# Designing an antibody against acylphosphatase

How does a binder grip a surface made of arginines and a glycine-rich loop? Charged side chains and exposed backbone are comfortable in water, and glycine offers no side chain to hold. This is the problem posed by our target, an acylphosphatase from Planctomycetota, whose sequence here may be one domain of the protein.

Target sequence: MERRSVRFVGRVQGVGFRMTAREVAGECALTGWVRNEPDGSVTMEIQGEPGKIEACLDSIESRTAGRVDHRHEDKIPPVPSERGFEIRF

Starting antibody Fv: VH: QVQLQQSGAELVRAGSSVKMSCKASGYTFTTYFFNWVKQRPGQGLEWIGYIKAENGITSYNEKFKGKTTLTVDRSSSTAYMQLRSLTSEDAAVYFCARKVDDDYYYSGVQFDSWGQGTTLTVSS VL: DIQMTQTTSSLSASLGDRVTISCRASQDIYKWLNWYQQKPDGTVKLLIYYASRLQSGVPSRFSGSGSGTDYSLTISNLEHEDIATYFCQQYKGDLYTFGGGTKLEIK

Predicted complex (target, then binder):
Amino acid sequence: MERRSVRFVGRVQGVGFRMTAREVAGECALTGWVRNEPDGSVTMEIQGEPGKIEACLDSIESRTAGRVDHRHEDKIPPVPSERGFEIRF
Amino acid sequence: QVQLQQSGAELVRAGSSVKMSCKASGYTFTTYFFNWVKQRPGQGLEWIGYIKAENGITSYNEKFKGKTTLTVDRSSSTAYMQLRSLTSEDAAVYFCARKVDDDYYYSGVQFDSWGQGTTLTVSS
Amino acid sequence: DIQMTQTTSSLSASLGDRVTISCRASQDIYKWLNWYQQKPDGTVKLLIYYASRLQSGVPSRFSGSGSGTDYSLTISNLEHEDIATYFCQQYKGDLYTFGGGTKLEIK
Repeated sequence: MERRSVRFVGRVQGVGFRMTAREVAGECALTGWVRNEPDGSVTMEIQGEPGKIEACLDSIESRTAGRVDHRHEDKIPPVPSERGFEIRF
Repeated sequence: QVQLQQSGAELVRAGSSVKMSCKASGYTFTTYFFNWVKQRPGQGLEWIGYIKAENGITSYNEKFKGKTTLTVDRSSSTAYMQLRSLTSEDAAVYFCARKVDDDYYYSGVQFDSWGQGTTLTVSS
Repeated sequence: DIQMTQTTSSLSASLGDRVTISCRASQDIYKWLNWYQQKPDGTVKLLIYYASRLQSGVPSRFSGSGSGTDYSLTISNLEHEDIATYFCQQYKGDLYTFGGGTKLEIK
């Protein structure tokens, strides 16, 4: 069980990114959330099996419209009993 | 319902500049993008670029980057496009179109509202 | 950059017919594709988004399908108001590109 905080930079807002993230995370049985930020970036917290997290992040980048220029990740403490992956506003 | 009202037809001399407007009305959305599209007579549609109304972030089709400047007046929800150094190749109808940044549904990435178009004629 | 091809530039059909308009992308666009209708007076409307989703207010006789590189718009039970030029448009990439259009005429 691992949790990551991820920041995506590029043309990532208004491109279906958050919806794509929710679909892919659900397919990978991962929990967390994704949110647009005022500076044009997208932030995400995502939790589950480390290999599935990596595969999920790669799949999001390939399936989304737009373009991810940079992805910045940090490990953060897991959230016990988290269920689902949601879009935050 | 969102409506996009574009400024009237323009007849402008080659070599000069023109600035046209696109005013959005009836919206309550948190964010949206003004997109501009060119259509020369009898031809298809060509995307020029967009400007995000909230923060002025732009993205341009590289072909138009030296030709165009996109700006927005957030207080009046009006987008502007300036074309410079006009030639006969710039004579076209120019549309503005709105895209709402709503990733919760698939609907946040298409041009769901179009202005009526502004016809630009370039004289020698 | 992603090229969009509509190989049929015009087609003619009868009232009540079912027509299909094709659109091909130069690479996988993961259903990030819209269909637009441009009436003879120049007005443009969104018909279909995300390859197959019907825009609010668009008649159900319009439908979209496809995945990968191959997409289509189908119009069932053709009516006079369907006289228009139809454009596909991808939004997978940075550069939004349109197909060349397919002009539909009613004979």

All structures and binding effects described here come from calculation, not experiment. H: and L: mark the antibody's heavy and light chains, while unprefixed residues belong to the target. Numbering is sequential along each chain.

The heavy chain's CDR-H3 starts out against the Q13–G16 loop and the helix that follows it. The light chain covers S62–G66 and reaches the strand residues R11 and R67. Each design is built on the current lead, initially the starting antibody, and its substitutions are carried forward only if the calculation favors it.

## L:W32M

Can methionine replace this tryptophan in CDR-L1? Predicted affinity is lower. The tryptophan lies against G16, M19, T64 and A65 and hydrogen-bonds to the R63 backbone, whereas methionine keeps only T64 and A65. A broad ring probably bridges these two stretches of the target better than a thin, flexible chain.

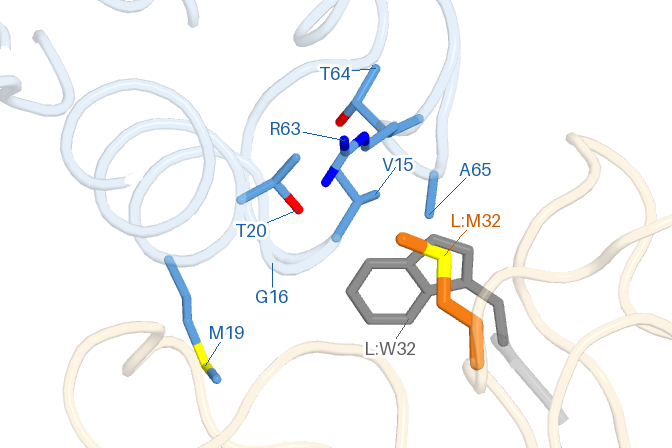
L:W32M near G16, M19 and R63–A65, with the old side chain gray, the new one orange and target residues blue. Dashes in these pictures mark polar contacts in a single prediction; the discussion ignores those that don't recur across predictions.

## H:Y105D/L:Y91I

What if tyrosines in CDR-H3 and CDR-L3 become aspartate and isoleucine? The pair is predicted to improve binding and becomes the current lead. H:105 has no stable contact before or after, and L:91 only grazes A65 and G66 in either form. The contacts do not explain the gain or show which substitution provides it.

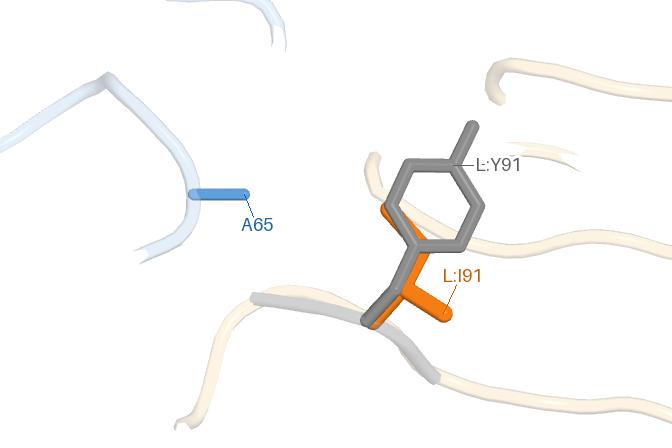
L:Y91I beside A65.

## H:G108N/L:D94S

How do asparagine in CDR-H3 and serine in CDR-L3 fare together? The calculation strongly disfavors them. L:D94 forms salt bridges with R11 and R67; serine still touches R11 and hydrogen-bonds to R67, but cannot offset their charge. That loss is a likely cause, although H:N108, which skims G14 and G16, could also contribute.

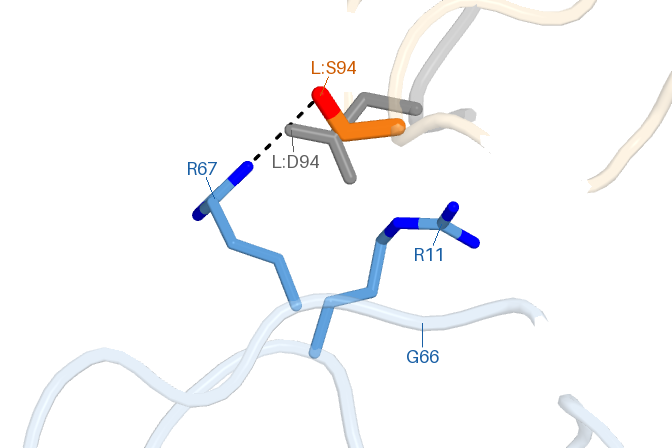
L:D94S with R11, G66 and R67.

## L:Y30L/L:Y50Q

Do these tyrosines in CDR-L1 and CDR-L2 matter? Predicted affinity is about the same, so the current lead stays. Leucine at L:30 keeps contact with R63 but leaves S62, and L:K92 loses its bond to the S62 backbone. Glutamine at L:50 gives up only a faint touch on E23. These contacts appear dispensable here.

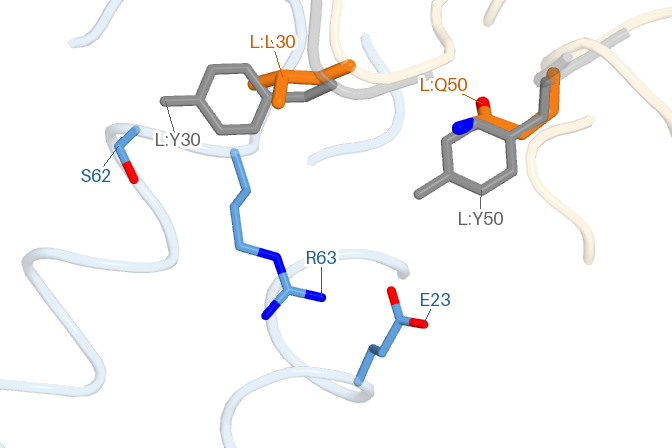
L:Y30L/L:Y50Q with E23, S62 and R63.

## H:Y104M/L:Y96W

Can methionine in CDR-H3 and tryptophan in CDR-L3 stand in for tyrosines? Predicted affinity is much lower. H:M104 keeps its backbone bond to R22 but no longer rests on I87 and F89. L:W96 still touches R11 but lacks the hydroxyl that bonded to it, and the salt bridge from L:D94 to R11 also disappears. Either site could account for the drop.

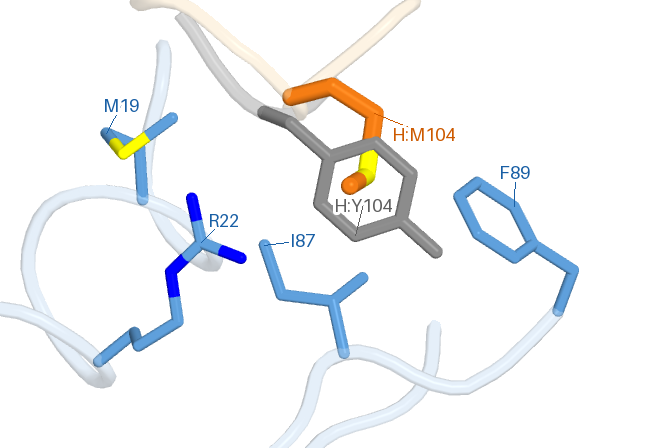
H:Y104M with M19, R22, I87 and F89.

## H:K99H/H:S107D/L:W32F

What do histidine and aspartate in CDR-H3 do alongside phenylalanine in CDR-L1? The calculation favors this design, and it becomes the current lead.

H:S107 has no lasting contact, but H:D107 settles against G16, R18 and M19. Its backbone bonds to that of V15 and G16, while its side chain bonds to the R18 and M19 backbone and forms a salt bridge with R18. A carboxylate suits the start of a helix, where backbone NH groups lack partners. H:D105 also gains a salt bridge with R22.

H:H99 preserves the lysine's bond to the G14 backbone, and L:F32 covers G16 and A65 but loses T64 and the R63 bond. The aspartate looks like the main gain, though this design alone cannot establish that.

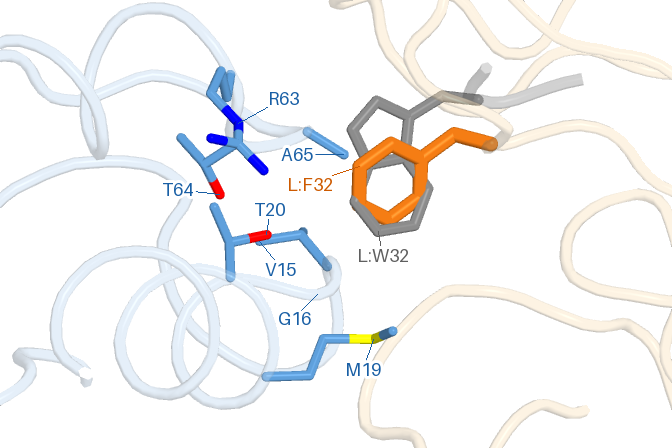
L:W32F near G16, M19 and R63–A65.

## H:Y50P/H:H99N/L:Y30F

What follows from proline in CDR-H2, asparagine in CDR-H3 and phenylalanine in CDR-L1? Together they are predicted to impair binding severely. H:N99 still bonds to G14 and L:F30 still touches R63, but proline loses the tyrosine's contact with R11 and may distort the antibody's backbone. Elsewhere, H:Y104 leaves I87 and F89, and H:D107 loses its bond to V15.

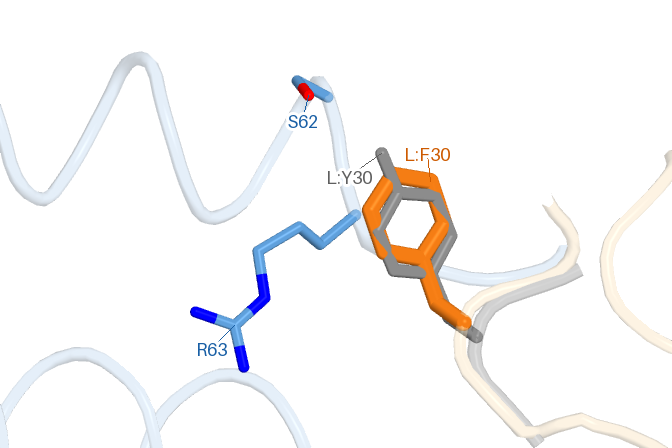
L:Y30F beside S62 and R63.

## H:Y106M/H:D107Q/L:G93W

Can CDR-H3 take methionine and glutamine while CDR-L3 takes tryptophan? Predicted affinity falls sharply. The pose shifts, and the longer, neutral H:Q107 keeps none of the aspartate's contacts. L:W93 loses the backbone bond that glycine makes to R11. H:M106 retains M19 and adds E23, evidently too little to compensate.

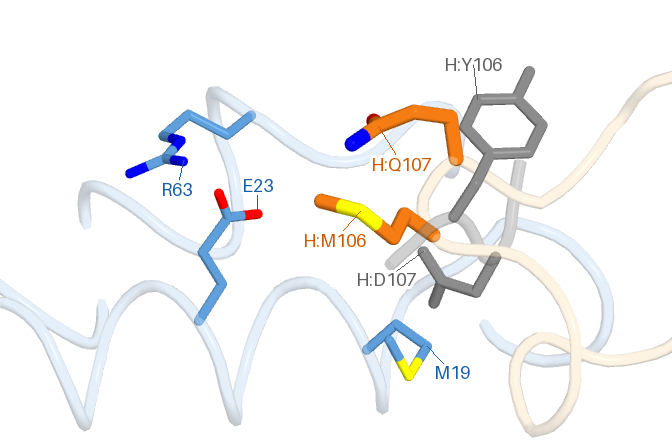
H:Y106M/H:D107Q with M19, E23 and R63, the old binder laid onto the new pose.

## H:D107S

What happens if this CDR-H3 position alone returns to serine? The calculation heavily disfavors the reversal. Serine merely brushes V15 and G16, and both the hydrogen bonds and the R18 salt bridge vanish. Because nothing else is substituted, this design shows that the current lead depends on H:D107, probably for a charge and length that fit the start of the helix.

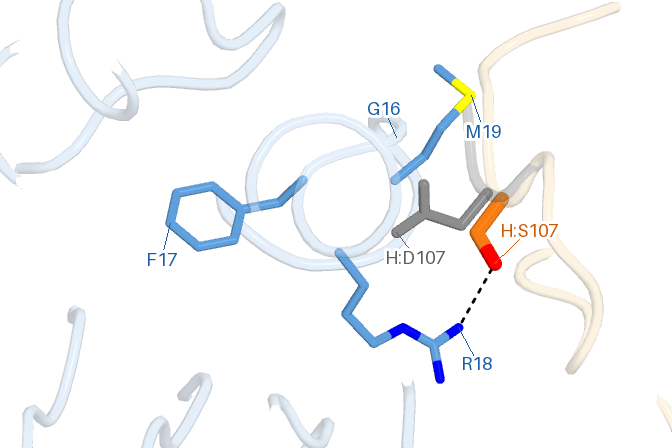
H:D107S beside G16, F17, R18 and M19.

## H:H99T/H:V109F/L:K92G

How about threonine and phenylalanine in CDR-H3, with glycine in CDR-L3? Predicted affinity is far lower, and no reliable pose emerges, so the new contacts are unknown. In the current lead, L:K92 bonds to the backbone of S62, T64 and G66, H:H99 bonds to G14, and H:V109 sits lightly by G14 and V15. Removing the lysine's long side chain is one plausible cause among several.

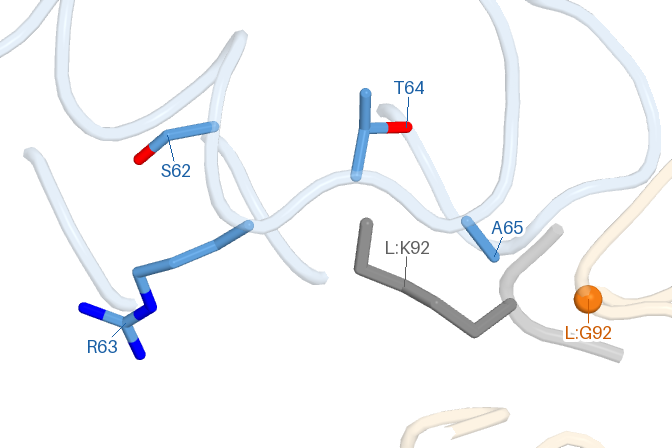
L:K92G with S62, R63, T64 and A65.

## H:S59R/H:G108F/L:K92Y

Is there room for arginine in CDR-H2 and aromatic rings in CDR-H3 and CDR-L3? This design is predicted to impair binding greatly, and its pose is too uncertain to interpret. Arginine replaces a serine bonded to R11 and might repel that residue. Phenylalanine might crowd the loop that H:G108 skims, and tyrosine lacks the amino group with which L:K92 can reach backbone carbonyls.

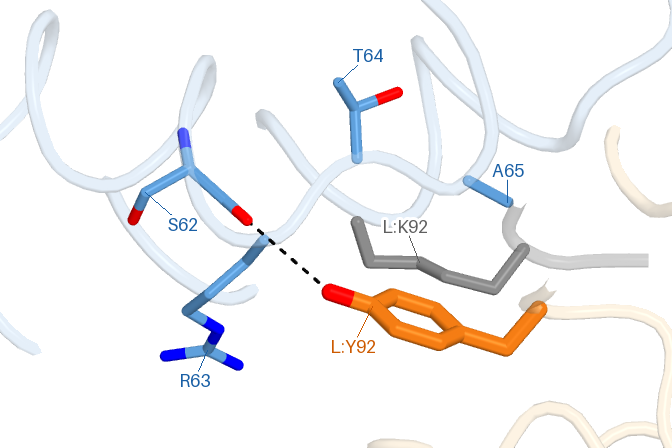
L:K92Y with S62, R63, T64 and A65.

## H:Y50Q/L:Y50L/L:I91Q

What if CDR-H2 and CDR-L3 take glutamine and CDR-L2 takes leucine? Predicted affinity is much lower. H:Q50 scarcely reaches R11, L:L50 loses the tyrosine's contact with M19, and L:91 stays marginal beside A65. H:D107 also trades its bonds to the R18 and M19 backbone for G16, suggesting that surrounding residues help to seat it.

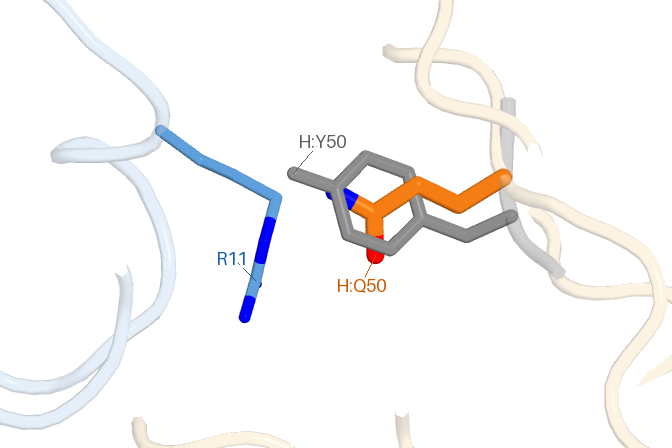
H:Y50Q beside R11.

## H:K52F/H:D107S

Does phenylalanine in CDR-H2 change the effect of serine in CDR-H3? The pair is strongly disfavored by the calculation. H:F52 cannot make the lysine's hydrogen bond to Q13, and H:S107 only grazes G16 and M19. Since H:D107S is very costly by itself, the phenylalanine's share is unclear.

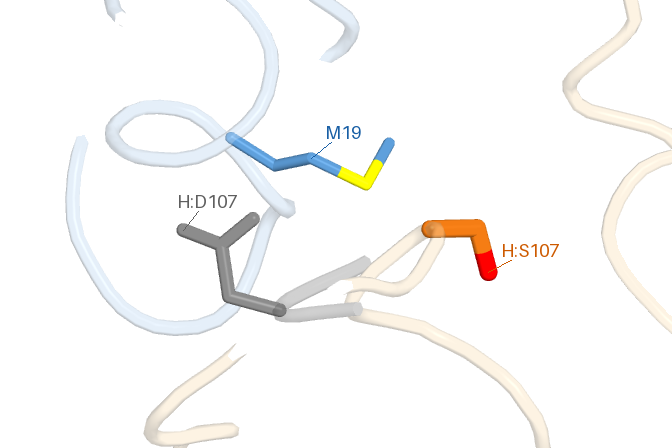
H:D107S near M19, the old binder laid onto the new pose.

## H:D105L/L:G93Y

Are leucine in CDR-H3 and tyrosine in CDR-L3 tolerated? Predicted affinity drops steeply, with no trustworthy pose. Leucine cannot maintain the salt bridge between H:D105 and R22, and tyrosine may disturb the turn where the L:G93 backbone bonds to R11. Both explanations remain guesses.

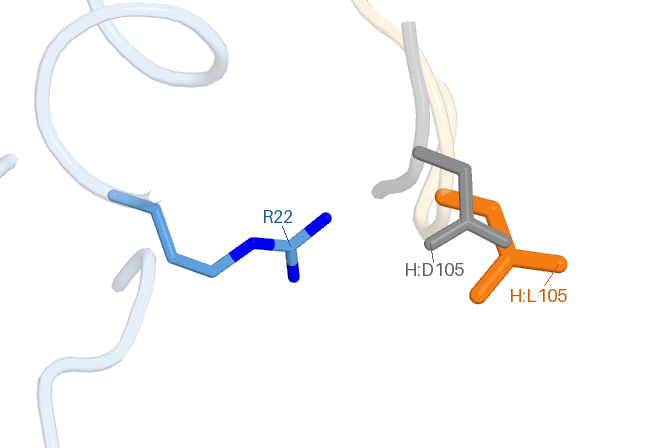
H:D105L beside R22.

## H:D101Y

What does exchanging this CDR-H3 aspartate for tyrosine do? Predicted affinity is higher, and this design becomes the current lead. The aspartate bonds to G14, R18 and N36, including a salt bridge with R18, while tyrosine simply lies against G14. The salt bridge from H:D105 to R22 and the contact of H:Y50 with R11 also go.

The contacts alone do not explain the gain. Perhaps a flat ring covers glycine well and avoids burying another carboxylate near H:D107, which already pairs with R18.

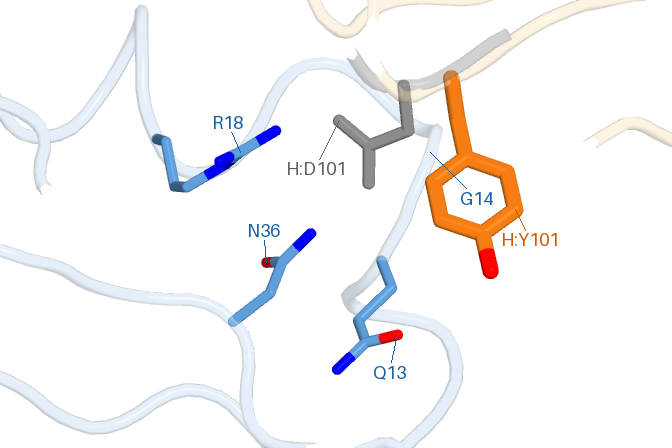
H:D101Y with Q13, G14, R18 and N36.

## H:Y101K/H:V109D

How do lysine and aspartate fare together in CDR-H3? They are predicted to impair binding substantially. H:D109 gains a salt bridge with R11, but H:K101 hardly touches G14, and H:D107 exchanges its bonds to the R18 and M19 backbone for G16. An added salt bridge apparently cannot make up for these disturbances.

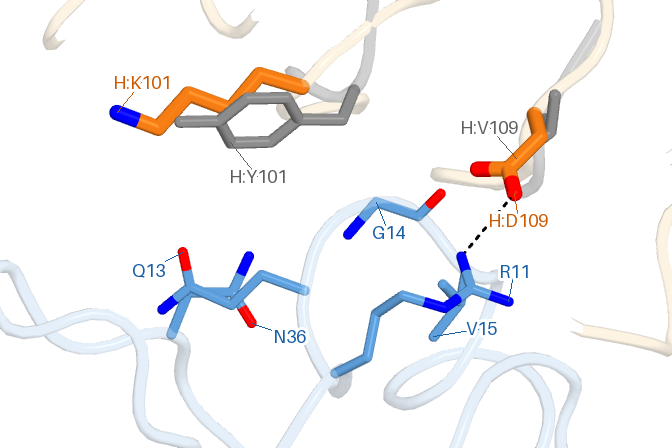
H:Y101K/H:V109D with R11, Q13, G14, V15 and N36.

## H:D107F/L:F32Y/L:I91N

What comes of phenylalanine in CDR-H3, tyrosine in CDR-L1 and asparagine in CDR-L3? The calculation strongly disfavors the combination and finds no dependable pose. Phenylalanine cannot supply the polar side-chain bonds of H:D107, which is the likeliest cause. The hydroxyl added at L:32, near G16, T64 and A65, and the polar residue at L:91 cannot be judged separately.

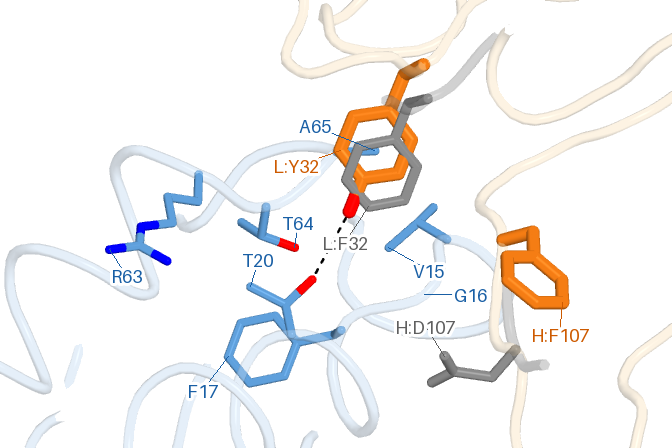
H:D107F/L:F32Y with V15–F17, T20 and R63–A65.

## H:Y104N/L:I91A/L:G93Y

Can CDR-H3 take asparagine while CDR-L3 takes alanine and tyrosine? Predicted affinity is far lower. H:104 and L:91 touch the target only lightly before and after. The clearest loss is the backbone bond from L:93 to R11, as with tryptophan at that position. Glycine may allow a shape that bulky residues resist, though it is never substituted alone.

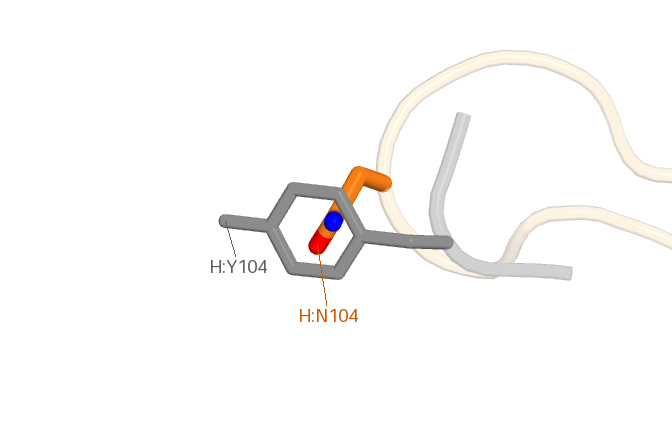
H:Y104N, with no target residue close enough to be drawn.

## The resulting antibody

The best design carries H:K99H/H:D101Y/H:Y105D/H:S107D/L:W32F/L:Y91I. Its predicted affinity is much higher than that of the starting antibody, and its interface is modelled with confidence.

Final sequence: VH: QVQLQQSGAELVRAGSSVKMSCKASGYTFTTYFFNWVKQRPGQGLEWIGYIKAENGITSYNEKFKGKTTLTVDRSSSTAYMQLRSLTSEDAAVYFCARHVYDDYDYDGVQFDSWGQGTTLTVSS VL: DIQMTQTTSSLSASLGDRVTISCRASQDIYKFLNWYQQKPDGTVKLLIYYASRLQSGVPSRFSGSGSGTDYSLTISNLEHEDIATYFCQQIKGDLYTFGGGTKLEIK

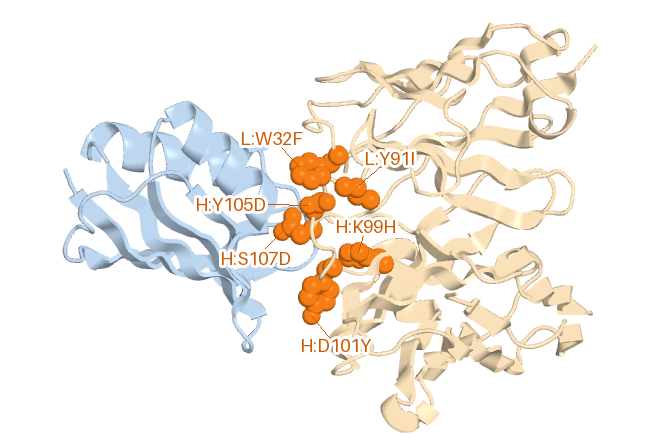
The final complex, with the target pale blue, the binder pale orange and side chains that differ from the start as orange spheres.

## What this target wants from a binder

The predictions most clearly favor aspartate at H:107, where it meets the V15–M19 backbone and the charge of R18. Around it they favor aromatic cover: tyrosine at H:101 over G14, and a ring such as phenylalanine at L:32 over G16, T64 and A65. H:H99 bonds to G14, while H:Y106 and L:Y50 rest on M19.

CDR-L3 carries the other side of the interface. The favored designs keep L:K92 for the backbone of S62, T64 and G66, the acidic L:D94 between R11 and R67, and L:G93 and L:Y96 for hydrogen bonds to R11. Evidence for these positions is less direct, because each is changed only in combination. L:30, beside R63, appears more tolerant.

The calculations argue against removing the H:107 carboxylate, putting methionine at L:32 or placing bulky residues at L:93. They also caution against adding acids simply because the target is rich in arginine: the same charge that is favored at H:107 is predicted to be better replaced by a ring at H:101.